The target was a transporter from Pseudomonadota, possibly a single domain of it. Its site was a mostly helical surface where aromatic side chains lay among charged ones, bordered by a short loop.

Target sequence: MQQPPPSPPAPPSPPAQRHNPLHGRTLEAIVTALHEHYGWQELAHLVPVRCFTHDPSVSSSLKFLRKTPWAREKVESLYLFMLRDVRRANAGQGG

Starting design, a two-helix minibinder of 64 residues: MEEEEEEEIDEIERIIMKIFGAMIRAVQEYAKESGSLSEEEADEPIAALWKLEDSFIAAIRARQ

Predicted starting complex, target first:
Amino acid sequence: MQQPPPSPPAPPSPPAQRHNPLHGRTLEAIVTALHEHYGWQELAHLVPVRCFTHDPSVSSSLKFLRKTPWAREKVESLYLFMLRDVRRANAGQGG
Amino acid sequence: MEEEEEEEIDEIERIIMKIFGAMIRAVQEYAKESGSLSEEEADEPIAALWKLEDSFIAAIRARQ
């Protein structure tokens, strides 16, 4: 008695993505929000990367941050810090 | 009281970010003025400074 041939295996599911509170935010959205909140000058004081200190623009920042993981991590951390700051400022204004 | 402590810790974190930012700018300026380090060669000490910054901030927040 021979078993029926095995079915081909189902394609593997993609691996679980690393859960990240920022996984739904593009880097472009993050940099744009930081620029709108702080301005380029203050942003450069908080995170002194070349993309913020020399001819800053969203486009040049994205190019730099995509190739510079340590700078990107710092920018993302500052964005989370900014969200706390905004939440606190909104509460102070009374809504 | 808890909200006031969180605000104070956030303010300390902001100060630390500015202190480390000044050190990073000094490294960048040294590389530019000396001609000894390219921008890419300056990336290593800059990355090290940001890792140290993370450690300082984590230690401050753990004191809670």

Binder helix 1 lay against target Phe81 and the loop residue Pro48, while helix 2 faced target Trp70 and Lys74. All structures and effects were computed, and none was measured experimentally. Each mutant was made from and compared with the baseline, the best design up to that point. Edits were always to the binder.

Ile24 to Met with Ala47 to Glu scored above the starting design and became the baseline. Position 24 still rested on target Pro48, and position 47 on target Trp70, while binder Trp50 traded target Val49 and Ala71 for Glu73. The longer side chains may have adjusted how the helices sat.

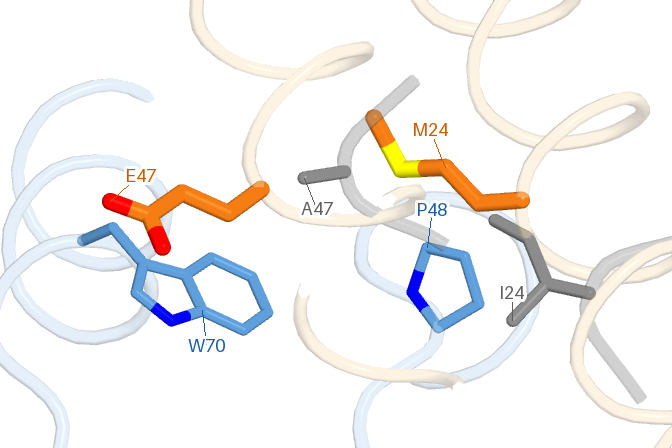
Ile24 to Met and Ala47 to Glu, with old side chains gray, new ones orange, and target Pro48 and Trp70 blue. Throughout, dashed lines are the polar contacts of just the one model drawn; the description keeps to bonds found in a majority of the models.

Glu6 to Asp, Glu13 to Asp and Ile46 to Lys together left the ranking about the same and were not kept. Asp13 preserved the salt bridge to target Arg84. Lys46 gained a hydrogen bond to the backbone of target Pro48 as binder Gln28 lost its own, possibly an even trade.

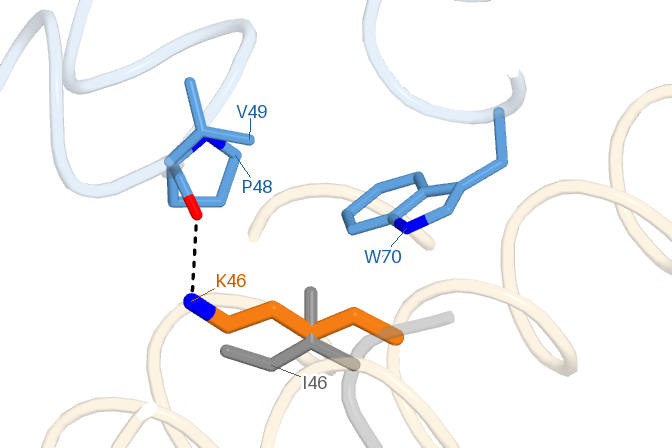
Ile46 to Lys near target Pro48, Val49 and Trp70.

Met17 to His, Asp43 to Asn and Ile46 to His gave a predicted gain and were carried forward. Both histidines retained the earlier packing, His17 on target Leu78 and Phe81 and His46 on target Trp70. Asn43 gave up a salt bridge to target Arg50 and hydrogen-bonded to Trp70. No single edit could be credited.

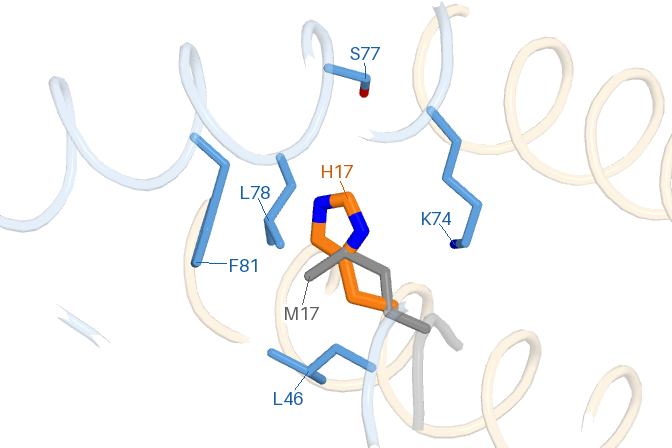
Met17 to His beside target Leu78 and Phe81.

A mutant combining His17 to Arg, Ala26 to Gly, His46 to Leu and Asp54 to Lys ranked higher and replaced the baseline. Arg17 kept the packing on target Leu78 and Phe81 and hydrogen-bonded to the side chain and backbone of target Ser77, despite the like charge of Lys74 nearby. Arginine's long stem and polar tip plausibly suited this mixed patch. Lys54 added a salt bridge to target Glu73, another possible source of the gain. Binder Leu46 stayed on target Trp70, and Gly26 had no lasting contact.

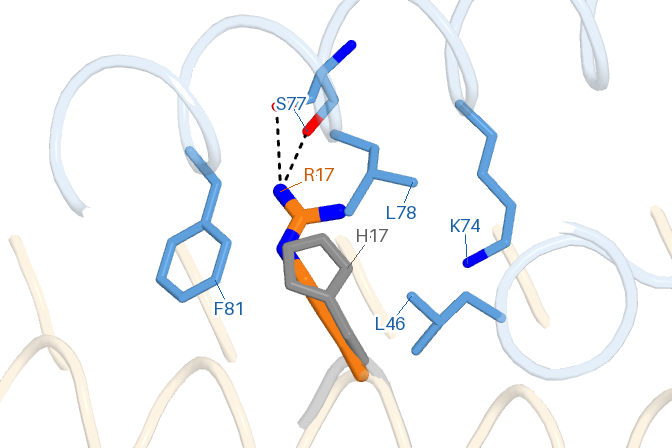
His17 to Arg among target Lys74, Ser77, Leu78 and Phe81.

Arg17 to Pro with Asn43 to Thr was expected to hurt and was dropped. Pro17 touched only target Phe81, losing Ser77 and Leu78, and Thr43 lost the hydrogen bond to target Trp70. Proline, which lacks a backbone amide hydrogen, may also have disturbed helix 1.

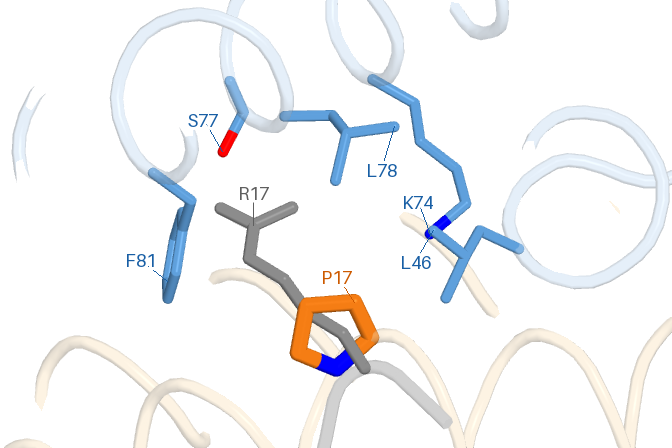
Arg17 to Pro with target Ser77, Leu78 and Phe81.

Lys18 to Arg, Glu39 to Leu, Lys54 to Arg and Arg61 to Val scored level with the baseline, which stood. Arg18 formed a salt bridge to target Glu42, Leu39 lost one to target Arg50, and Arg54 maintained the pairing with target Glu73. Val61 removed a like charge near target Arg84. These effects may have cancelled.

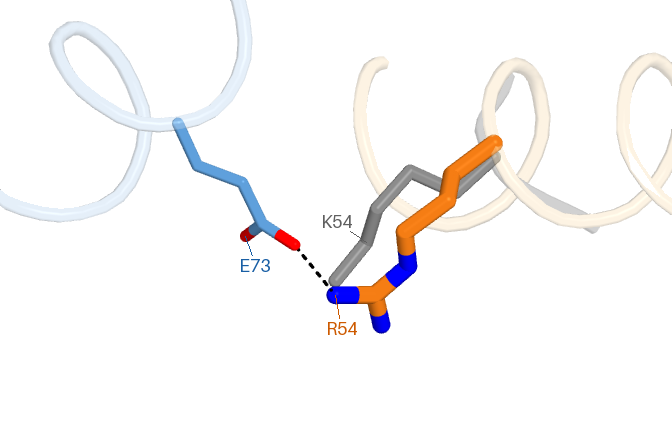
Lys54 to Arg opposite target Glu73.

Phe56 to Ile made no appreciable difference and was set aside. Neither side chain at this helix 2 position made a sustained contact with the target.

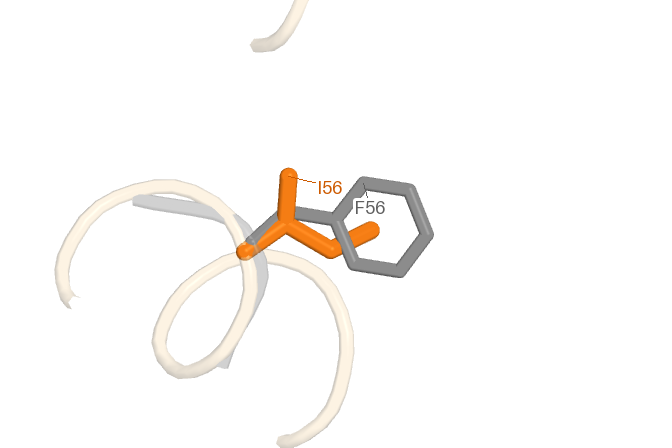
Phe56 to Ile, with the old binder overlaid on the new pose and no target residue near enough to draw.

Arg14 to Phe with Trp50 to Tyr ranked alongside the baseline and was not adopted. Phe14 stayed on target Phe81 and exchanged a salt bridge to target Asp85 for packing against target Leu46. Tyr50 reproduced most of the tryptophan's contacts, including the hydrogen bond to target Glu73, suggesting that either aromatic donor could serve.

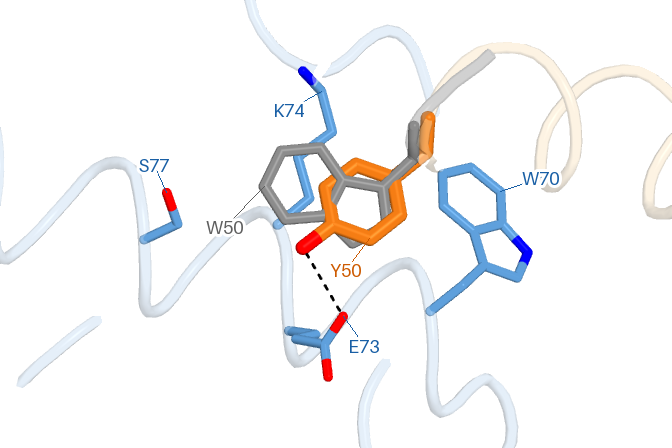
Trp50 to Tyr against target Trp70, Glu73, Lys74 and Ser77.

For Glu3 to Asp, Asp10 to Glu and Lys18 to Leu, the prediction was neutral and the baseline stayed. Glu10 retained the salt bridge to target Arg84 but not to Arg88, while Leu18 settled against target Leu46. Position 3 remained peripheral.

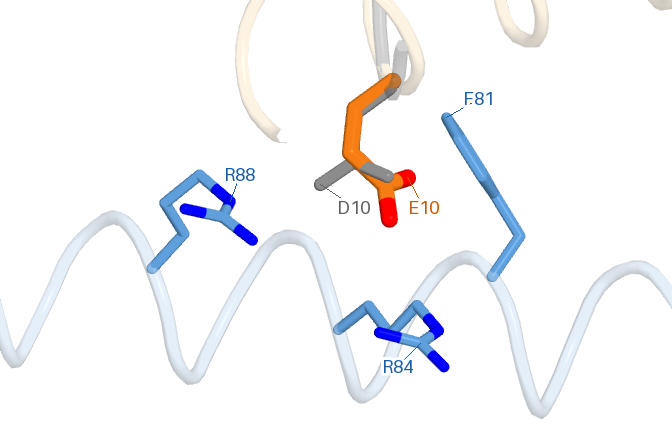
Asp10 to Glu near target Phe81, Arg84 and Arg88.

Glu6 to Ser, Gln28 to Val, Asn43 to His and Leu46 to His scored about the same and were not retained. The salt bridge to target Arg88 and the hydrogen bonds to target Pro48 and Trp70 disappeared, while both histidines lay against Trp70. Those polar contacts therefore seemed dispensable or replaceable.

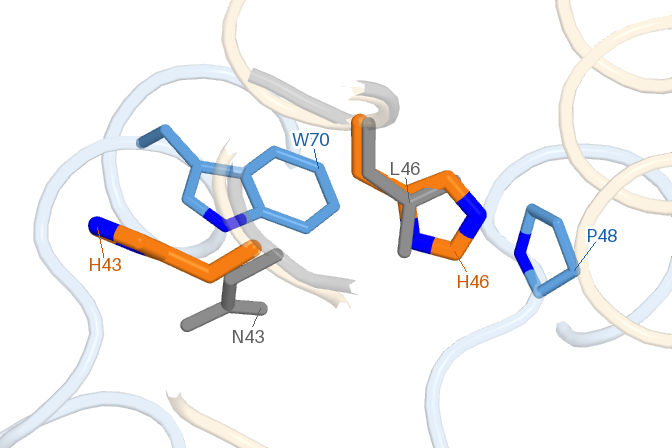
Asn43 to His and Leu46 to His near target Pro48 and Trp70, with the old binder overlaid on the new pose.

Arg61 to Asp brought neither a predicted gain nor a loss, so arginine remained. The edit removed a positive charge near target Arg84 but formed no salt bridge, suggesting that the repulsion had cost little.

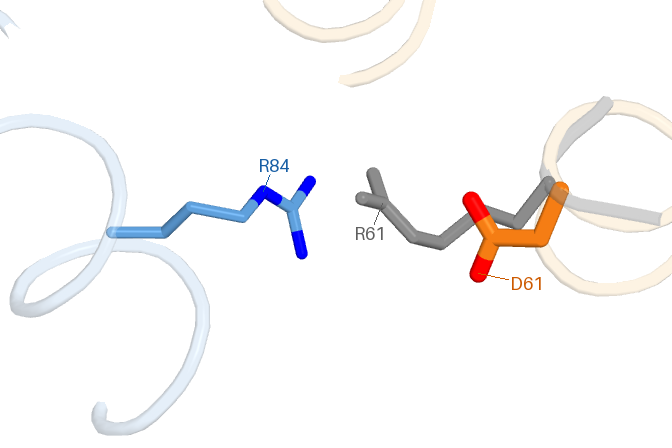
Arg61 to Asp with target Arg84.

Glu13 to Arg with Lys18 to Glu scored below the baseline and was discarded. Arg13 still touched target Phe81, but put a like charge beside target Arg84 where a salt bridge had been. Glu18 made no lasting contact, and binder Arg17 lost its hydrogen bonds to target Ser77. The reversal at position 13 was a plausible cause, though it was not tested alone.

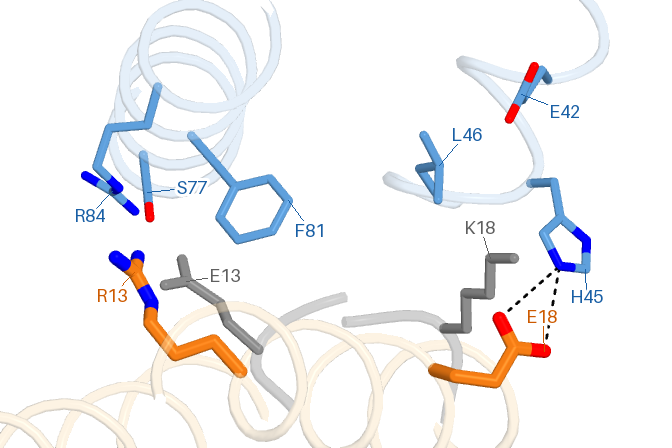
Glu13 to Arg and Lys18 to Glu with target Glu42, Ser77, Phe81 and Arg84.

Glu6 to Asp alone ranked about equally and was not kept. The shorter acid only grazed target Arg88, again suggesting that this salt bridge mattered little.

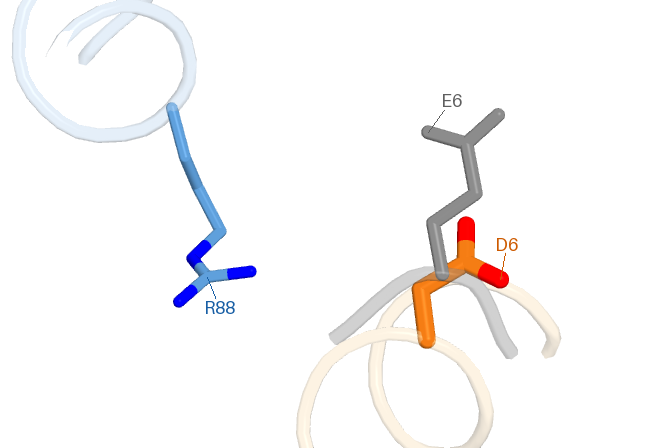
Glu6 to Asp beside target Arg88.

Glu2 to Pro with Arg63 to Leu was expected to help, and both entered the baseline. These positions lay near the binder's ends and engaged the target neither before nor after, so contacts did not explain the result.

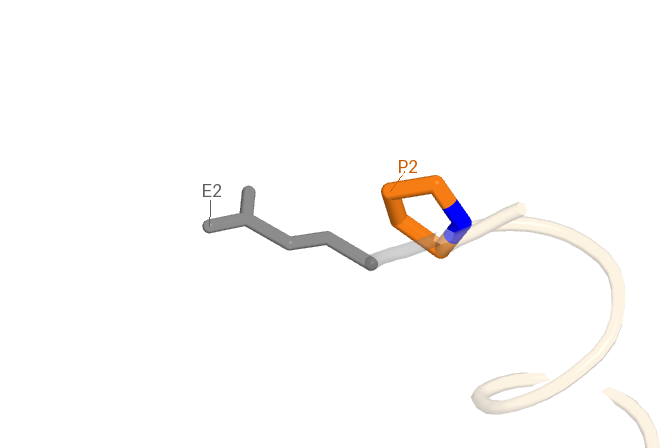
Glu2 to Pro, with no target residue close enough to show.

Pro45 to Ile ranked higher and was carried forward. Neither residue held a contact with the target. Removing a proline may have steadied helix 2 just before binder Leu46, Glu47 and Trp50, which all met target Trp70.

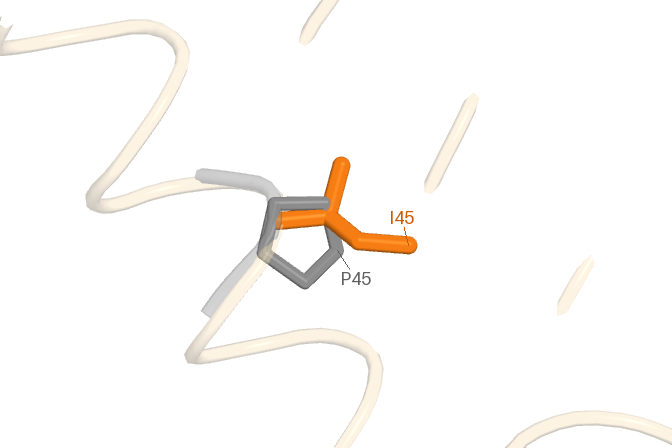
Pro45 to Ile, with no target residue in drawing range.

Pro2 to Ser with Gln64 to Ala scored on a par with the baseline and was left out. Both positions lay outside the interface. Elsewhere, binder Asn43 lost contact with target Trp70 and binder Asp10 gained packing on target Arg88.

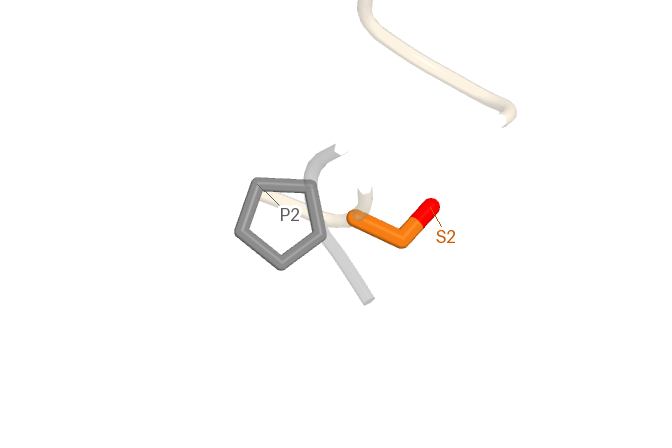
Pro2 to Ser, with no target residue nearby.

Met1 to Ser, Asp10 to Ile and Ala48 to Lys produced a predicted gain and a new baseline. Of these positions, only 10 met the target. Isoleucine surrendered the salt bridges to target Arg84 and Arg88 and packed against both, as well as Phe81 and Asp85. Covering the ring and the nonpolar stems of the charged residues may have outweighed exposed ion pairs, although the other edits could have contributed.

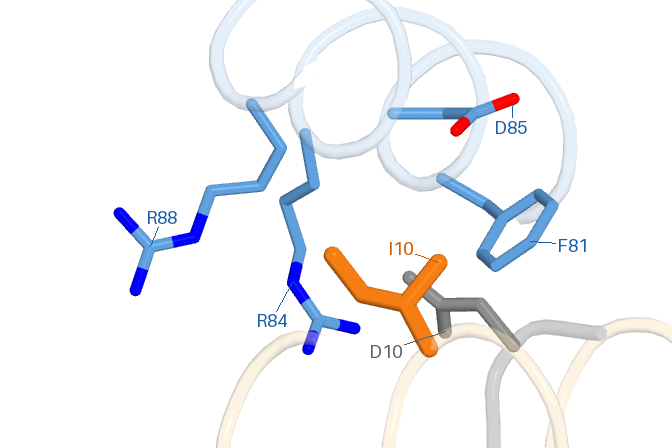
Asp10 to Ile among target Phe81, Arg84, Asp85 and Arg88.

Gly21 to Met, Glu40 to Leu and Glu47 to Tyr scored far below the baseline and were rejected. Met21 pressed against target His45, Leu46 and Pro48, which glycine had only brushed, and Tyr47 stayed on target Trp70. Binder Arg17 lost target Leu78, and binder Glu39 lost its salt bridge to target Arg50. Bulk at position 21 may have wedged the surfaces apart.

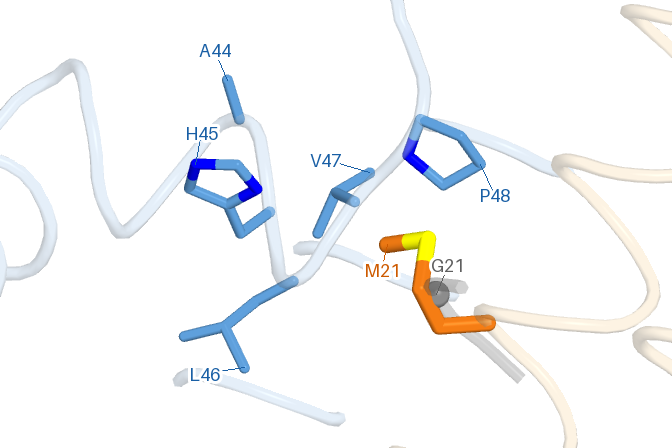
Gly21 to Met against target His45, Leu46 and Pro48.

Gly21 to Gln with Glu40 to Ala gave a predicted loss and was not kept. Gln21 packed against target His45 and Leu46 and took over binder Arg25's hydrogen bond to the His45 backbone, while Arg17 again left target Leu78. Crowding would fit both position 21 mutants, but both also removed Glu40, whose role could not be excluded despite its lack of steady contacts.

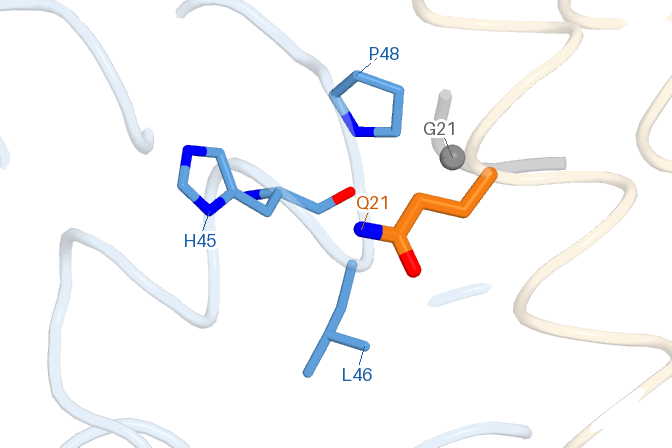
Gly21 to Gln beside target His45, Leu46 and Pro48.

The best design was the mutant that introduced Ser1, Ile10 and Lys48. It also carried Pro2, Arg17, Met24, Gly26, Asn43, Ile45, Leu46, Glu47, Lys54 and Leu63, and it ranked far higher than the start.

Its sequence: SPEEEEEEIIEIERIIRKIFGAMMRGVQEYAKESGSLSEEEANEILEKLWKLEKSFIAAIRALQ

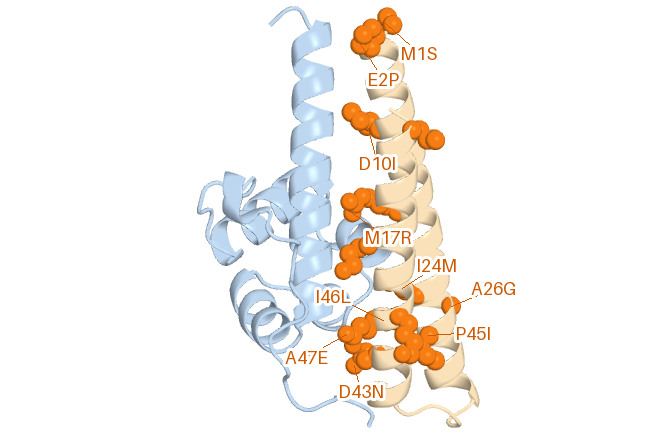
The whole final complex, with the target pale blue, the binder pale orange and side chains that differ from the start as orange spheres.

On helix 1, the predictions favored surrounding target Phe81 with a branched hydrophobic residue at position 10, an acid at 13 for target Arg84, and arginine at 17 to reach target Ser77 and Leu78. Arg14 paired with target Asp85, though phenylalanine was tolerated, and Met24, Arg25 and Gln28 covered target Pro48. On helix 2, they favored packing on target Trp70 from positions 46 and 47, a hydrogen-bonding aromatic at 50, and a base at 54 for target Glu73. Isoleucine in place of proline at 45 was the only gain isolated by a single edit, so the other preferences were less certain. The predictions argued against proline at 17, a positive charge at 13 combined with an acid at 18, and enlarging Gly21 while replacing Glu40.